Designing a minibinder against a Variovorax acyl dehydratase

The starting design was a 69-residue minibinder, modelled with two helices and a short strand lying against the acyl dehydratase of Variovorax sp. HW608. No experiments stand behind the structures or binding outcomes described here; all are computed predictions.

Target sequence: MGWYYEDFTPGRSIVTPRRTITEADVIGFAGLSGDFNPLHVDELFAREAGYGGRIAHGPMVLGMALGMGAQAGLFSGTVLGMLGVQWAFHSPVRAGDTLHAVISVAGARTTRKPGRGIVDLRFEIRSATQELVQSGQCQIMFACRTNRDMEQVAVQ

Starting binder sequence: DDDDEDEEDEDEKAFESMFSIMRKLRGDDDDISIDDFILFFILKMHRKLQNAGYAGYPGSTVTLRFGSS

Modelled complex:
């Protein structure tokens, strides 16, 4: 089981497993998004544009950050929904880059309905050289541990 | 005080609005998973960023929040 609302206490943070970006990831996201901008799919174009080669779509990394959080055990069976995302892009990401996330509790608040609460999770996405390539926050509604009957409403 | 109550109402409205949208996008009674929420936000974020050209260029930001006008 993932973390419940009560597990997200002030000052708590985790470091996720690492993931290496592949060319297949980038082309896969181009297909998923329909975004075939030559910066993502044309090596010569990307070099001429000053990026040194093809770069990943920025939003792909958000998906990977959430996936690495799930791999770290945060989200399984305890997430009821997502309410918002605020995200900043600092540096390009390329195939061959190995990323990890530092995920910390930026805030937590109850809602009008019992048995659930909203956590603001802060993400710092870092390269192997510790460069901050992206950062942001997500507002995610979690089930409370004290209401076990809420398992049937949790999002998988 | 009243601000706290208003925020809680907005959060619940945002959740119900998001859940309603996810139901329509799935087009059935199947359970909605966290993967559905993740995919929705990624694609909506991408579309918003793509209108400015290179989606996620250095220095750019994006904000998405449901339940606010």
């Amino acid at each position: 089981m993932g973390w419940y609302y009560e597990d997200f206490t002030p000052g708590r943070s985790i470091v996720t497993p690492r993931r290496t970006i592949t060319e297949a990831d980038v082309i896969g996201f181009a297909g998923l998004s329909g975004d075939f901008n030559p910066l993502h799919v044309d090596e010569l174009f990307a070099r001429e544009a000053g990026y040194g080669g093809r770069i990943a779509h920025g939003p792909m990394v958000l998906g990977m950050a959430l996936g690495m959080g799930a791999q770290a055990g945060l989200f399984s069976g305890t997430v009821l929904g997502m309410l918002g995302v605020q995200w900043a892009f600092h540096s390009p990401v390329r195939a061959g880059d190995t990323l990890h996330a530092v995920i910390s509790v930026a805030g937590a608040r109850t809602t009008r309905k019992p048995g659930r609460g909203i956590v603001d999770l802060r993400f710092e996405i870092r390269s192997a050289t510790q460069e901050l390539v992206q950062s942001g926050q997500c507002q995610i509604m979690f089930a409370c541990r004290t209401n076990r009957d809420m398992e049937q409403v949790a999002v998988q | 005080d009243d601000d706290d109550e208003d925020e809680e109402d907005e959060d619940e409205k945002a959740f119900e609005s998001m859940f309603s949208i996810m139901r329509k996008l799935r087009g059935d009674d199947d359970d909605i998973s966290i993967d559905d929420f993740i995919l929705f936000f990624i694609l909506k974020m991408h579309r918003k960023l793509q209108n400015a050209g290179y989606a996620g260029y250095p220095g750019s930001t994006v904000t998405l929040r449901f339940g606010s006008s």

The binder's acidic opening loop and first helix faced a basic patch, where binder Asp11 and Glu12 formed salt bridges with target Arg109 and Arg116, respectively. The second helix laid mostly nonpolar side chains across a surface that included target Phe29, Pro59, Leu62 and Leu66. After a connecting loop, the binder's strand paired through backbone hydrogen bonds with target Val85, Trp87 and Phe89. Each step altered the current lead, the best design up to that point, and was compared with it.

The first step was E12V, and carrying it, the binder was predicted to attach far less firmly. In the first helix, Glu12 had hydrogen-bonded to target Thr111 and rested against target Lys113, besides forming its salt bridge. Valine offers neither a charge nor a side-chain hydrogen bond, which may explain the loss, although the variant could not be placed reliably on the target.

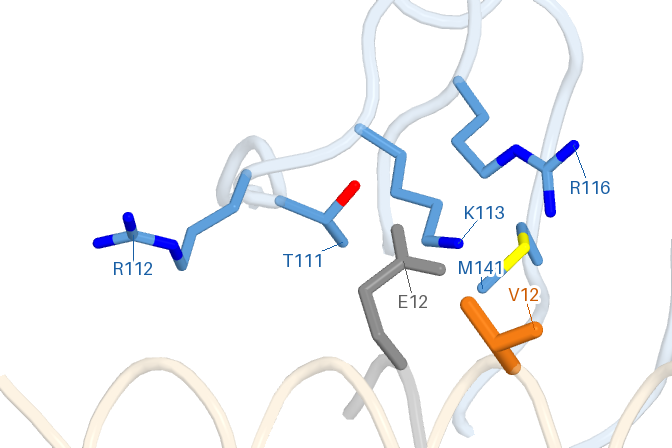
E12V near target Thr111, Lys113 and Arg116, with the old side chain in gray, the new one in orange and target residues in blue. Each close-up shows one of several predicted models, with close polar atoms joined by dashes; the text goes by what most predictions agree on, which may be fewer bonds.

Predicted binding after the paired substitutions E8R and S33F was about unchanged. Binder Glu8 had only grazed the target, whereas Arg8 hydrogen-bonded to target Thr110 and lay against target Arg112. Binder position 33, also in a loop, made no lasting contact with either side chain. Binder Glu12 lost its hold on target Thr111, perhaps offsetting the new bond, and neither substitution was kept.

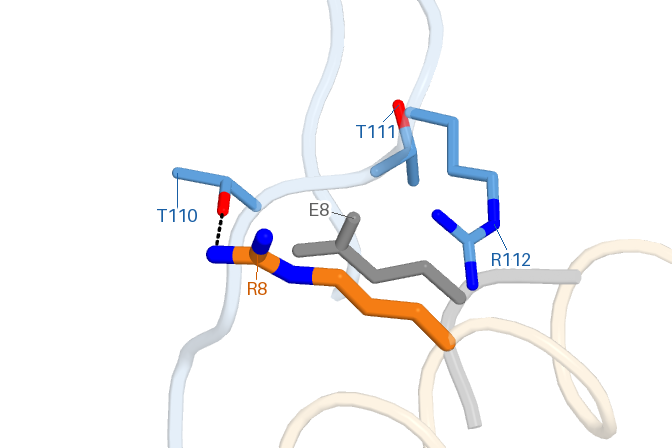
E8R beside target Thr110, Thr111 and Arg112.

Next came P58E, and the computed verdict was neutral. Pro58, just before the binder's strand, had rested on target Ser91 and Pro92, while glutamate only brushed target Phe89 and His90. Binder Tyr54 also lost some packing. The proline therefore looked dispensable, but the starting design remained the current lead.

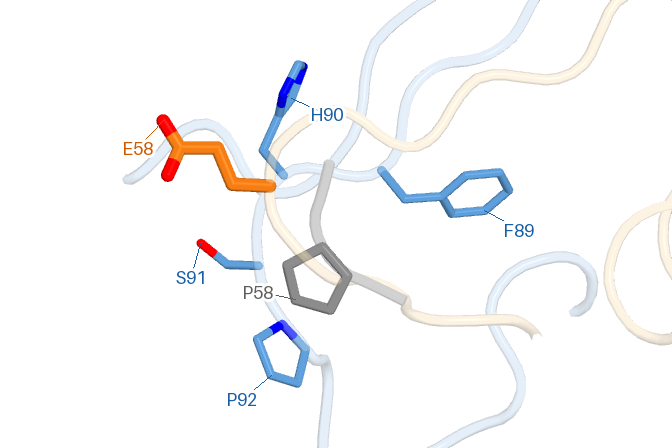
P58E with target Phe89, His90, Ser91 and Pro92.

After L49I, modelled binding was worse than that of the current lead. Both side chains, at the end of the second helix, touched target Pro59 and Phe89. Elsewhere, binder Tyr54 lost contact with target Tyr51 and Ile55, and binder Phe41 with target Leu83. Isoleucine branches closer to the backbone and suits helices less well, so it may have unsettled the surrounding packing. Leucine stayed.

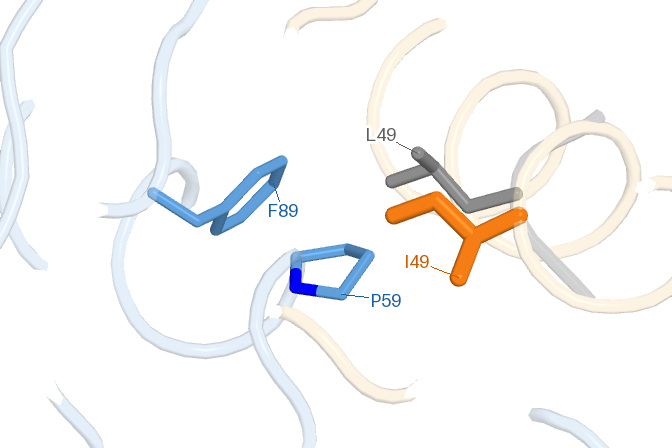
L49I against target Pro59 and Phe89.

The M45A substitution seemed to help predicted binding. From the second helix, Met45 had reached target Pro59, Leu62, Val85 and Trp87, of which alanine retained only Pro59. Among other shifts, binder Ile38 gained contact with target Gly63, and binder Tyr57 with target Phe89. Methionine may have been too bulky for the binder to settle well, although the local contacts alone did not explain the gain. This variant became the current lead.

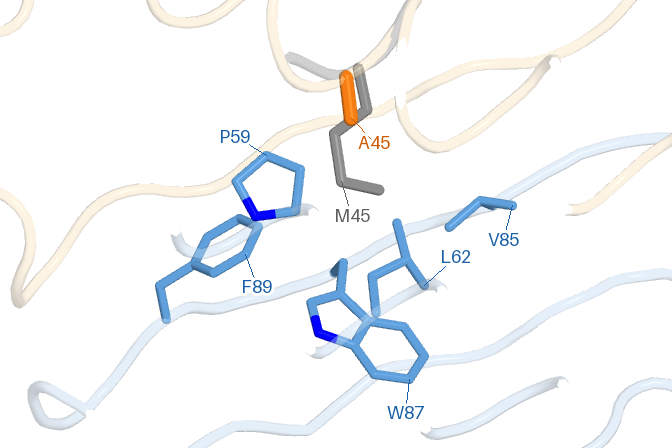
M45A among target Pro59, Leu62, Val85, Trp87 and Phe89.

Carrying G56D, the binder was expected to attach about as firmly as before. Neither glycine nor aspartate at this connecting-loop position held a steady contact with the target. Binder Glu7 and Asp9 lost their salt bridges to target Arg109 and Arg112, while binder Glu12 gained packing nearby. The substitution was not carried forward.

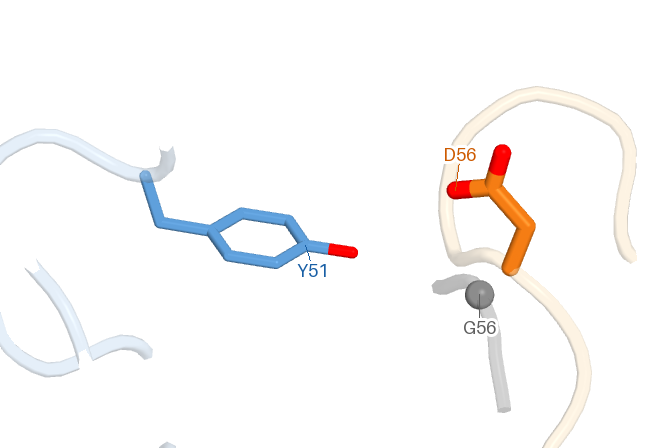
G56D with target Tyr51.

Binding after Y57L was, by prediction, essentially unchanged. In the same loop, binder Tyr57 had lain across target Gly58, Phe89, Ser91 and Pro92, whereas leucine touched target Tyr51 instead. Giving up the ring's contacts at no apparent cost suggested that they contributed little overall. The current lead kept its tyrosine.

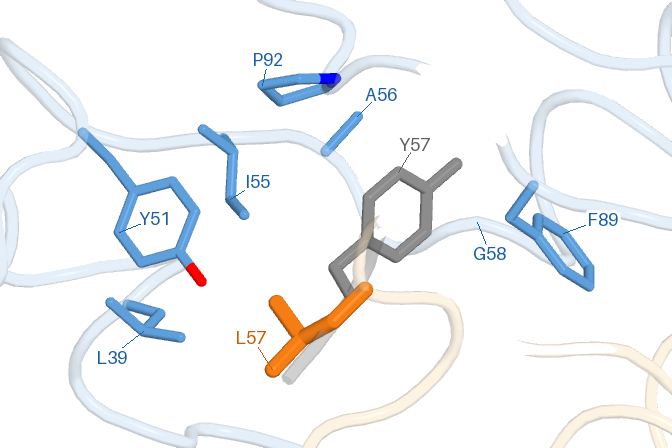
Y57L with target residues including Tyr51, Gly58, Phe89 and Pro92.

The next step tested I34F, and the verdict was a predicted gain. At the start of the second helix, Ile34 had touched only target Phe75 in the current lead. Phenylalanine kept that contact and also reached target Leu66, Ala70 and Val79. The larger aromatic side chain probably filled this hydrophobic patch more completely. I34F joined M45A in the current lead.

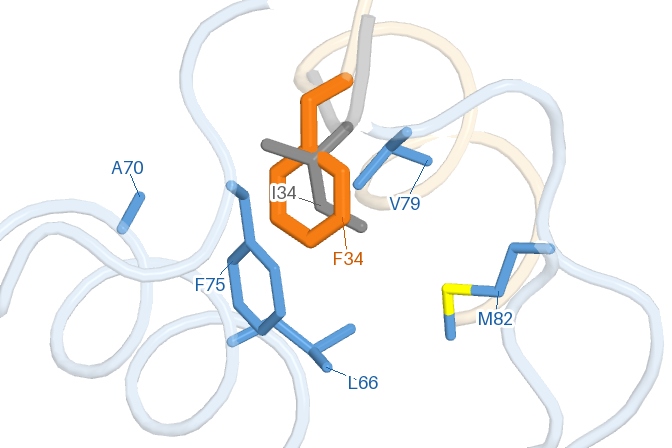
I34F among target Leu66, Ala70, Phe75, Val79 and Met82.

With F15Y, computed binding was on par with that of the current lead. Either ring, projecting from the first helix, sat against target Leu80, Leu83, Arg116 and Met141. The added hydroxyl found no hydrogen-bond partner on the target, so the shared ring seemed to be what mattered. The current lead stayed as it was.

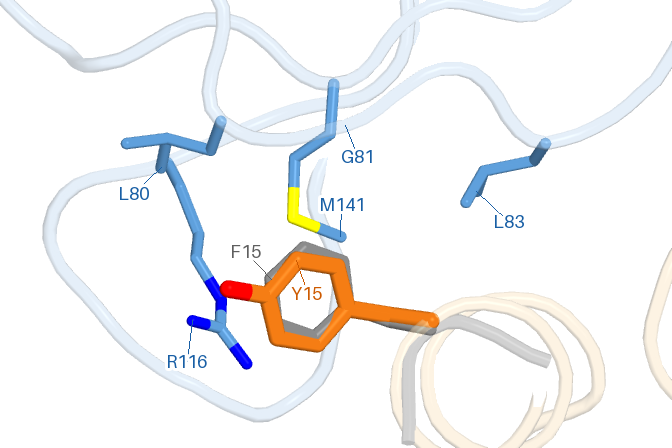
F15Y beside target Leu80, Leu83, Arg116 and Met141.

The D11Q substitution appeared to hurt predicted binding severely. In the first helix, Asp11 had paired its charge with target Arg109 and touched target Ile118. Glutamine instead hydrogen-bonded to target Arg109 and Gln139 and touched target Leu83, while binder Glu12 lost its hydrogen bond to target Thr111. Neutral hydrogen bonds apparently could not replace the charge pair, even though binder Glu8 formed a new salt bridge to the same arginine. Aspartate was retained.

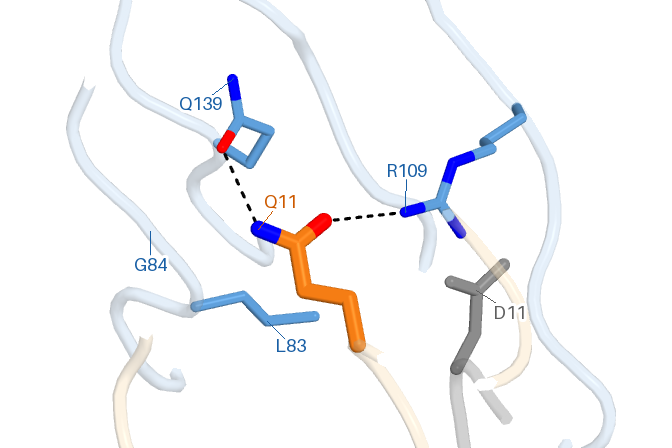
D11Q near target Leu83, Arg109 and Gln139, with the old binder laid onto the new pose.

Carrying F15Y and Y57S together, the binder was predicted to attach more firmly. Binder Tyr15 kept the contacts that phenylalanine had made. In the connecting loop, Tyr57 had by now been resting on target Tyr51, whereas serine only skimmed target Phe89. Binder Tyr54 gained packing on target Leu39 and Tyr51, and the backbone of binder Gly53 hydrogen-bonded to target Asn37.

Because F15Y alone had been neutral in the same design, the gain pointed to Y57S or to the combination. A small polar residue may have let the loop settle in a way that the bulkier leucine, tried earlier, had not. Both substitutions entered the current lead.

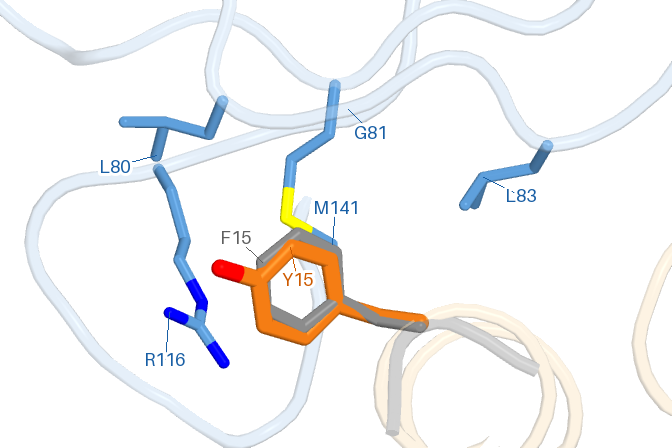
F15Y with target Leu80, Gly81, Leu83, Arg116 and Met141.

Modelled binding after I42S was about the same. Ile42, midway along the second helix, had pressed against target Phe29, Pro59 and Leu62, and serine hardly reached that surface. Binder Leu43 picked up a contact with target Phe29, which may have compensated for the lost hydrophobic packing. The substitution was left out.

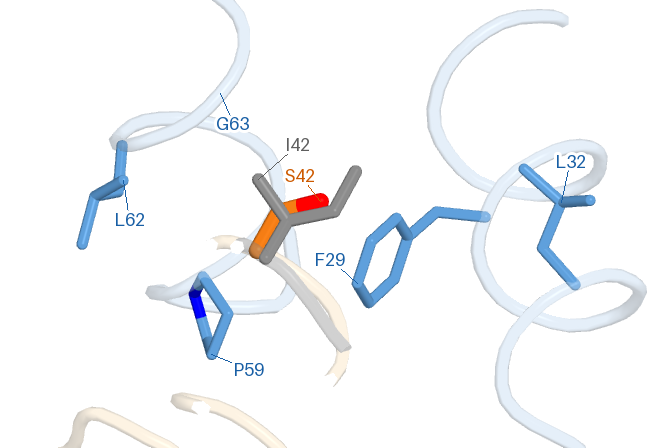
I42S near target Phe29, Pro59, Leu62 and Gly63.

For D11A, the computed verdict was a large loss. Alanine touched target Leu83 but gave up the salt bridge to target Arg109 and the contact with target Ile118. Binder Asp9 and Glu12 also lost hydrogen bonds to the neighbouring target loop. With both a polar and a small nonpolar replacement faring badly, the negative charge of binder Asp11 seemed to hold this region in place, and it stayed.

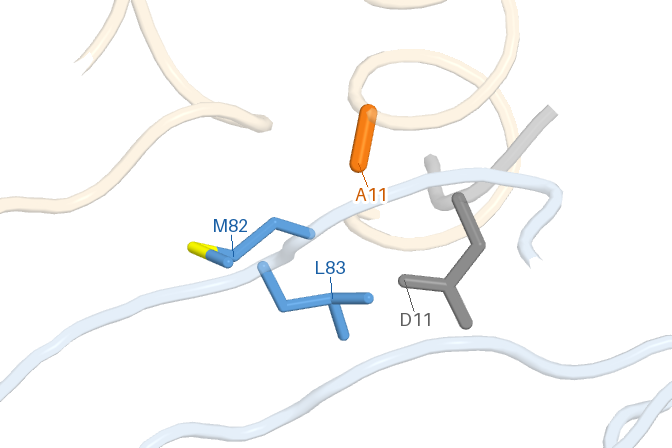
D11A near target Met82 and Leu83, with the old binder superimposed on the new pose.

After H46Q, expected binding roughly matched that of the current lead. In the second helix, His46 had hydrogen-bonded to target Asp35 while lying against target Phe29, Ser33 and Pro59. Glutamine preserved these interactions, probably because its amide can donate a hydrogen bond at a similar reach. Histidine remained in place.

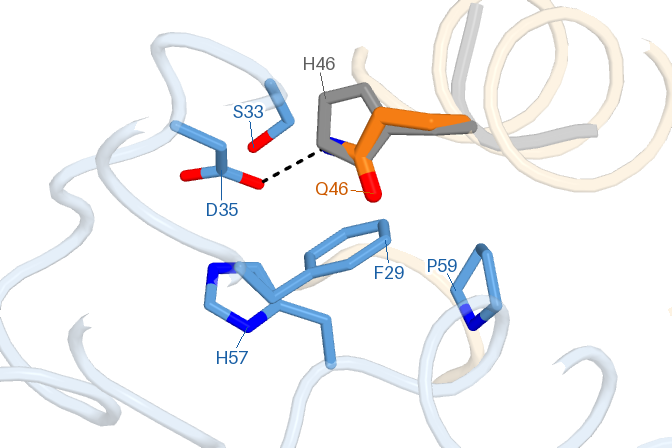
H46Q among target Phe29, Ser33, Asp35, His57 and Pro59.

Combining D9E with I42S seemed to do little to predicted binding. In the opening loop, Asp9 had hydrogen-bonded to the backbone of target Arg112, a residue that the longer glutamate scarcely met. Binder Ser42 again gave up the isoleucine's packing. Binder Glu12 lost contacts as well, while binder Glu7 regained a salt bridge to target Arg109, possibly balancing the losses. Neither substitution was adopted.

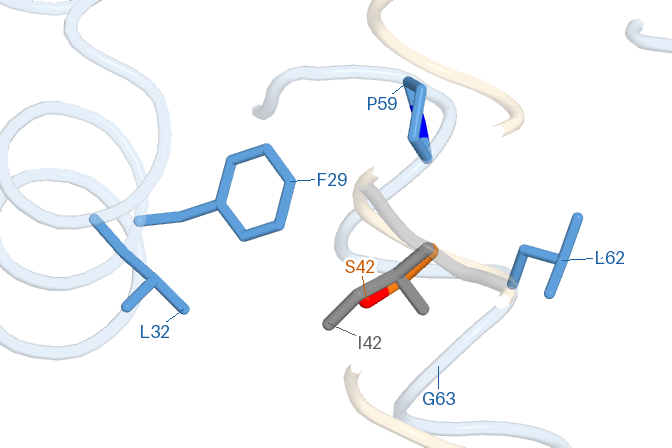
I42S with target Phe29, Leu32, Pro59, Leu62 and Gly63.

Carrying D3E, the binder was predicted to attach with about equal firmness. This position near its N-terminus had no stable target contact before or after, and the charge was conserved. A distant new contact between binder Val62 and target Trp87 brought no evident benefit, so the current lead stood.

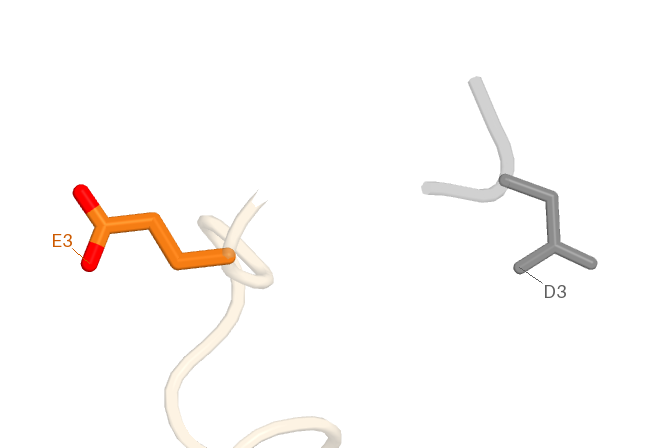
D3E, with the old binder laid onto the new pose and no target residue close enough to be drawn.

Predicted binding after E12L and F34P together was greatly reduced. Binder Leu12 still touched target Thr111 but lacked glutamate's hydrogen bond to it and the salt bridge to target Arg116. Binder Pro34 gave up the hydrophobic patch that phenylalanine had covered, only grazing target Val79. Earlier steps suggested that both positions mattered, so the loss could not be assigned to either alone. Both substitutions were discarded.

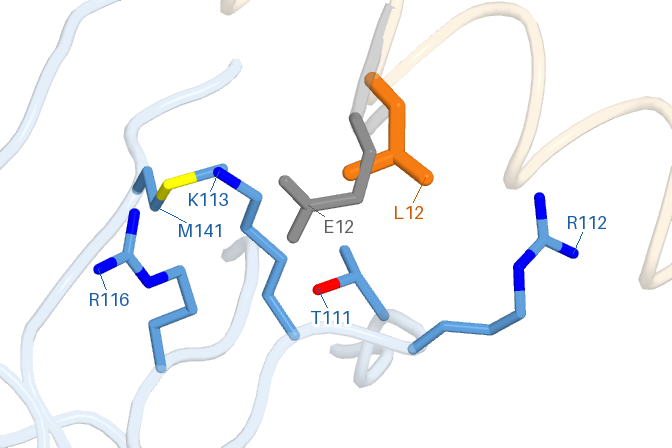
E12L near target Thr111, Lys113 and Arg116.

The best design overall carried F15Y, I34F, M45A and Y57S. It was predicted to bind far better than the starting design, and its interface was modelled with confidence.

Final binder sequence: DDDDEDEEDEDEKAYESMFSIMRKLRGDDDDISFDDFILFFILKAHRKLQNAGYAGSPGSTVTLRFGSS

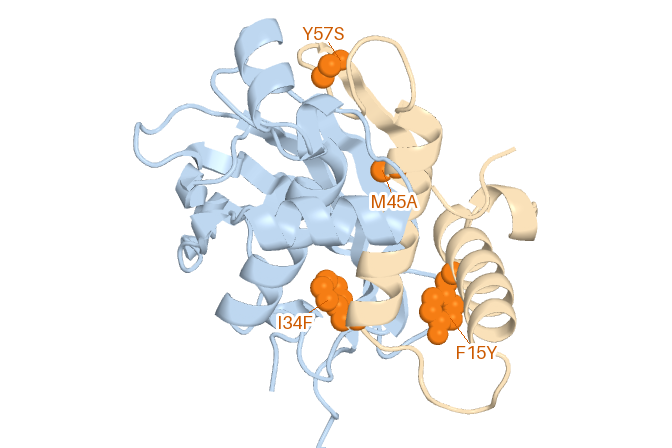
The whole final complex, with the target in pale blue, the binder in pale orange and the side chains that differ from the start as orange spheres.

Against this target, the predictions favored acidic side chains at binder positions 11 and 12, facing target Arg109 and Arg116. They also favored a large aromatic residue at binder position 34 for the patch around target Phe75, a small one at 45, and leucine at 49. Serine at 57 was favored in the company of tyrosine at 15. Either aromatic ring served at 15, and either histidine or glutamine at 46 supplied the hydrogen bond to target Asp35. The backbone pairing along the binder's strand persisted from start to finish, although no substitution tested it.

Changes at binder positions 3, 8, 9, 33, 42, 56 and 58 made little predicted difference in the variants tried. What the predictions argued against was branching next to the backbone at position 49 and, above all, removing the negative charge at 11 or 12: every variant that lacked either acid was expected to bind far worse.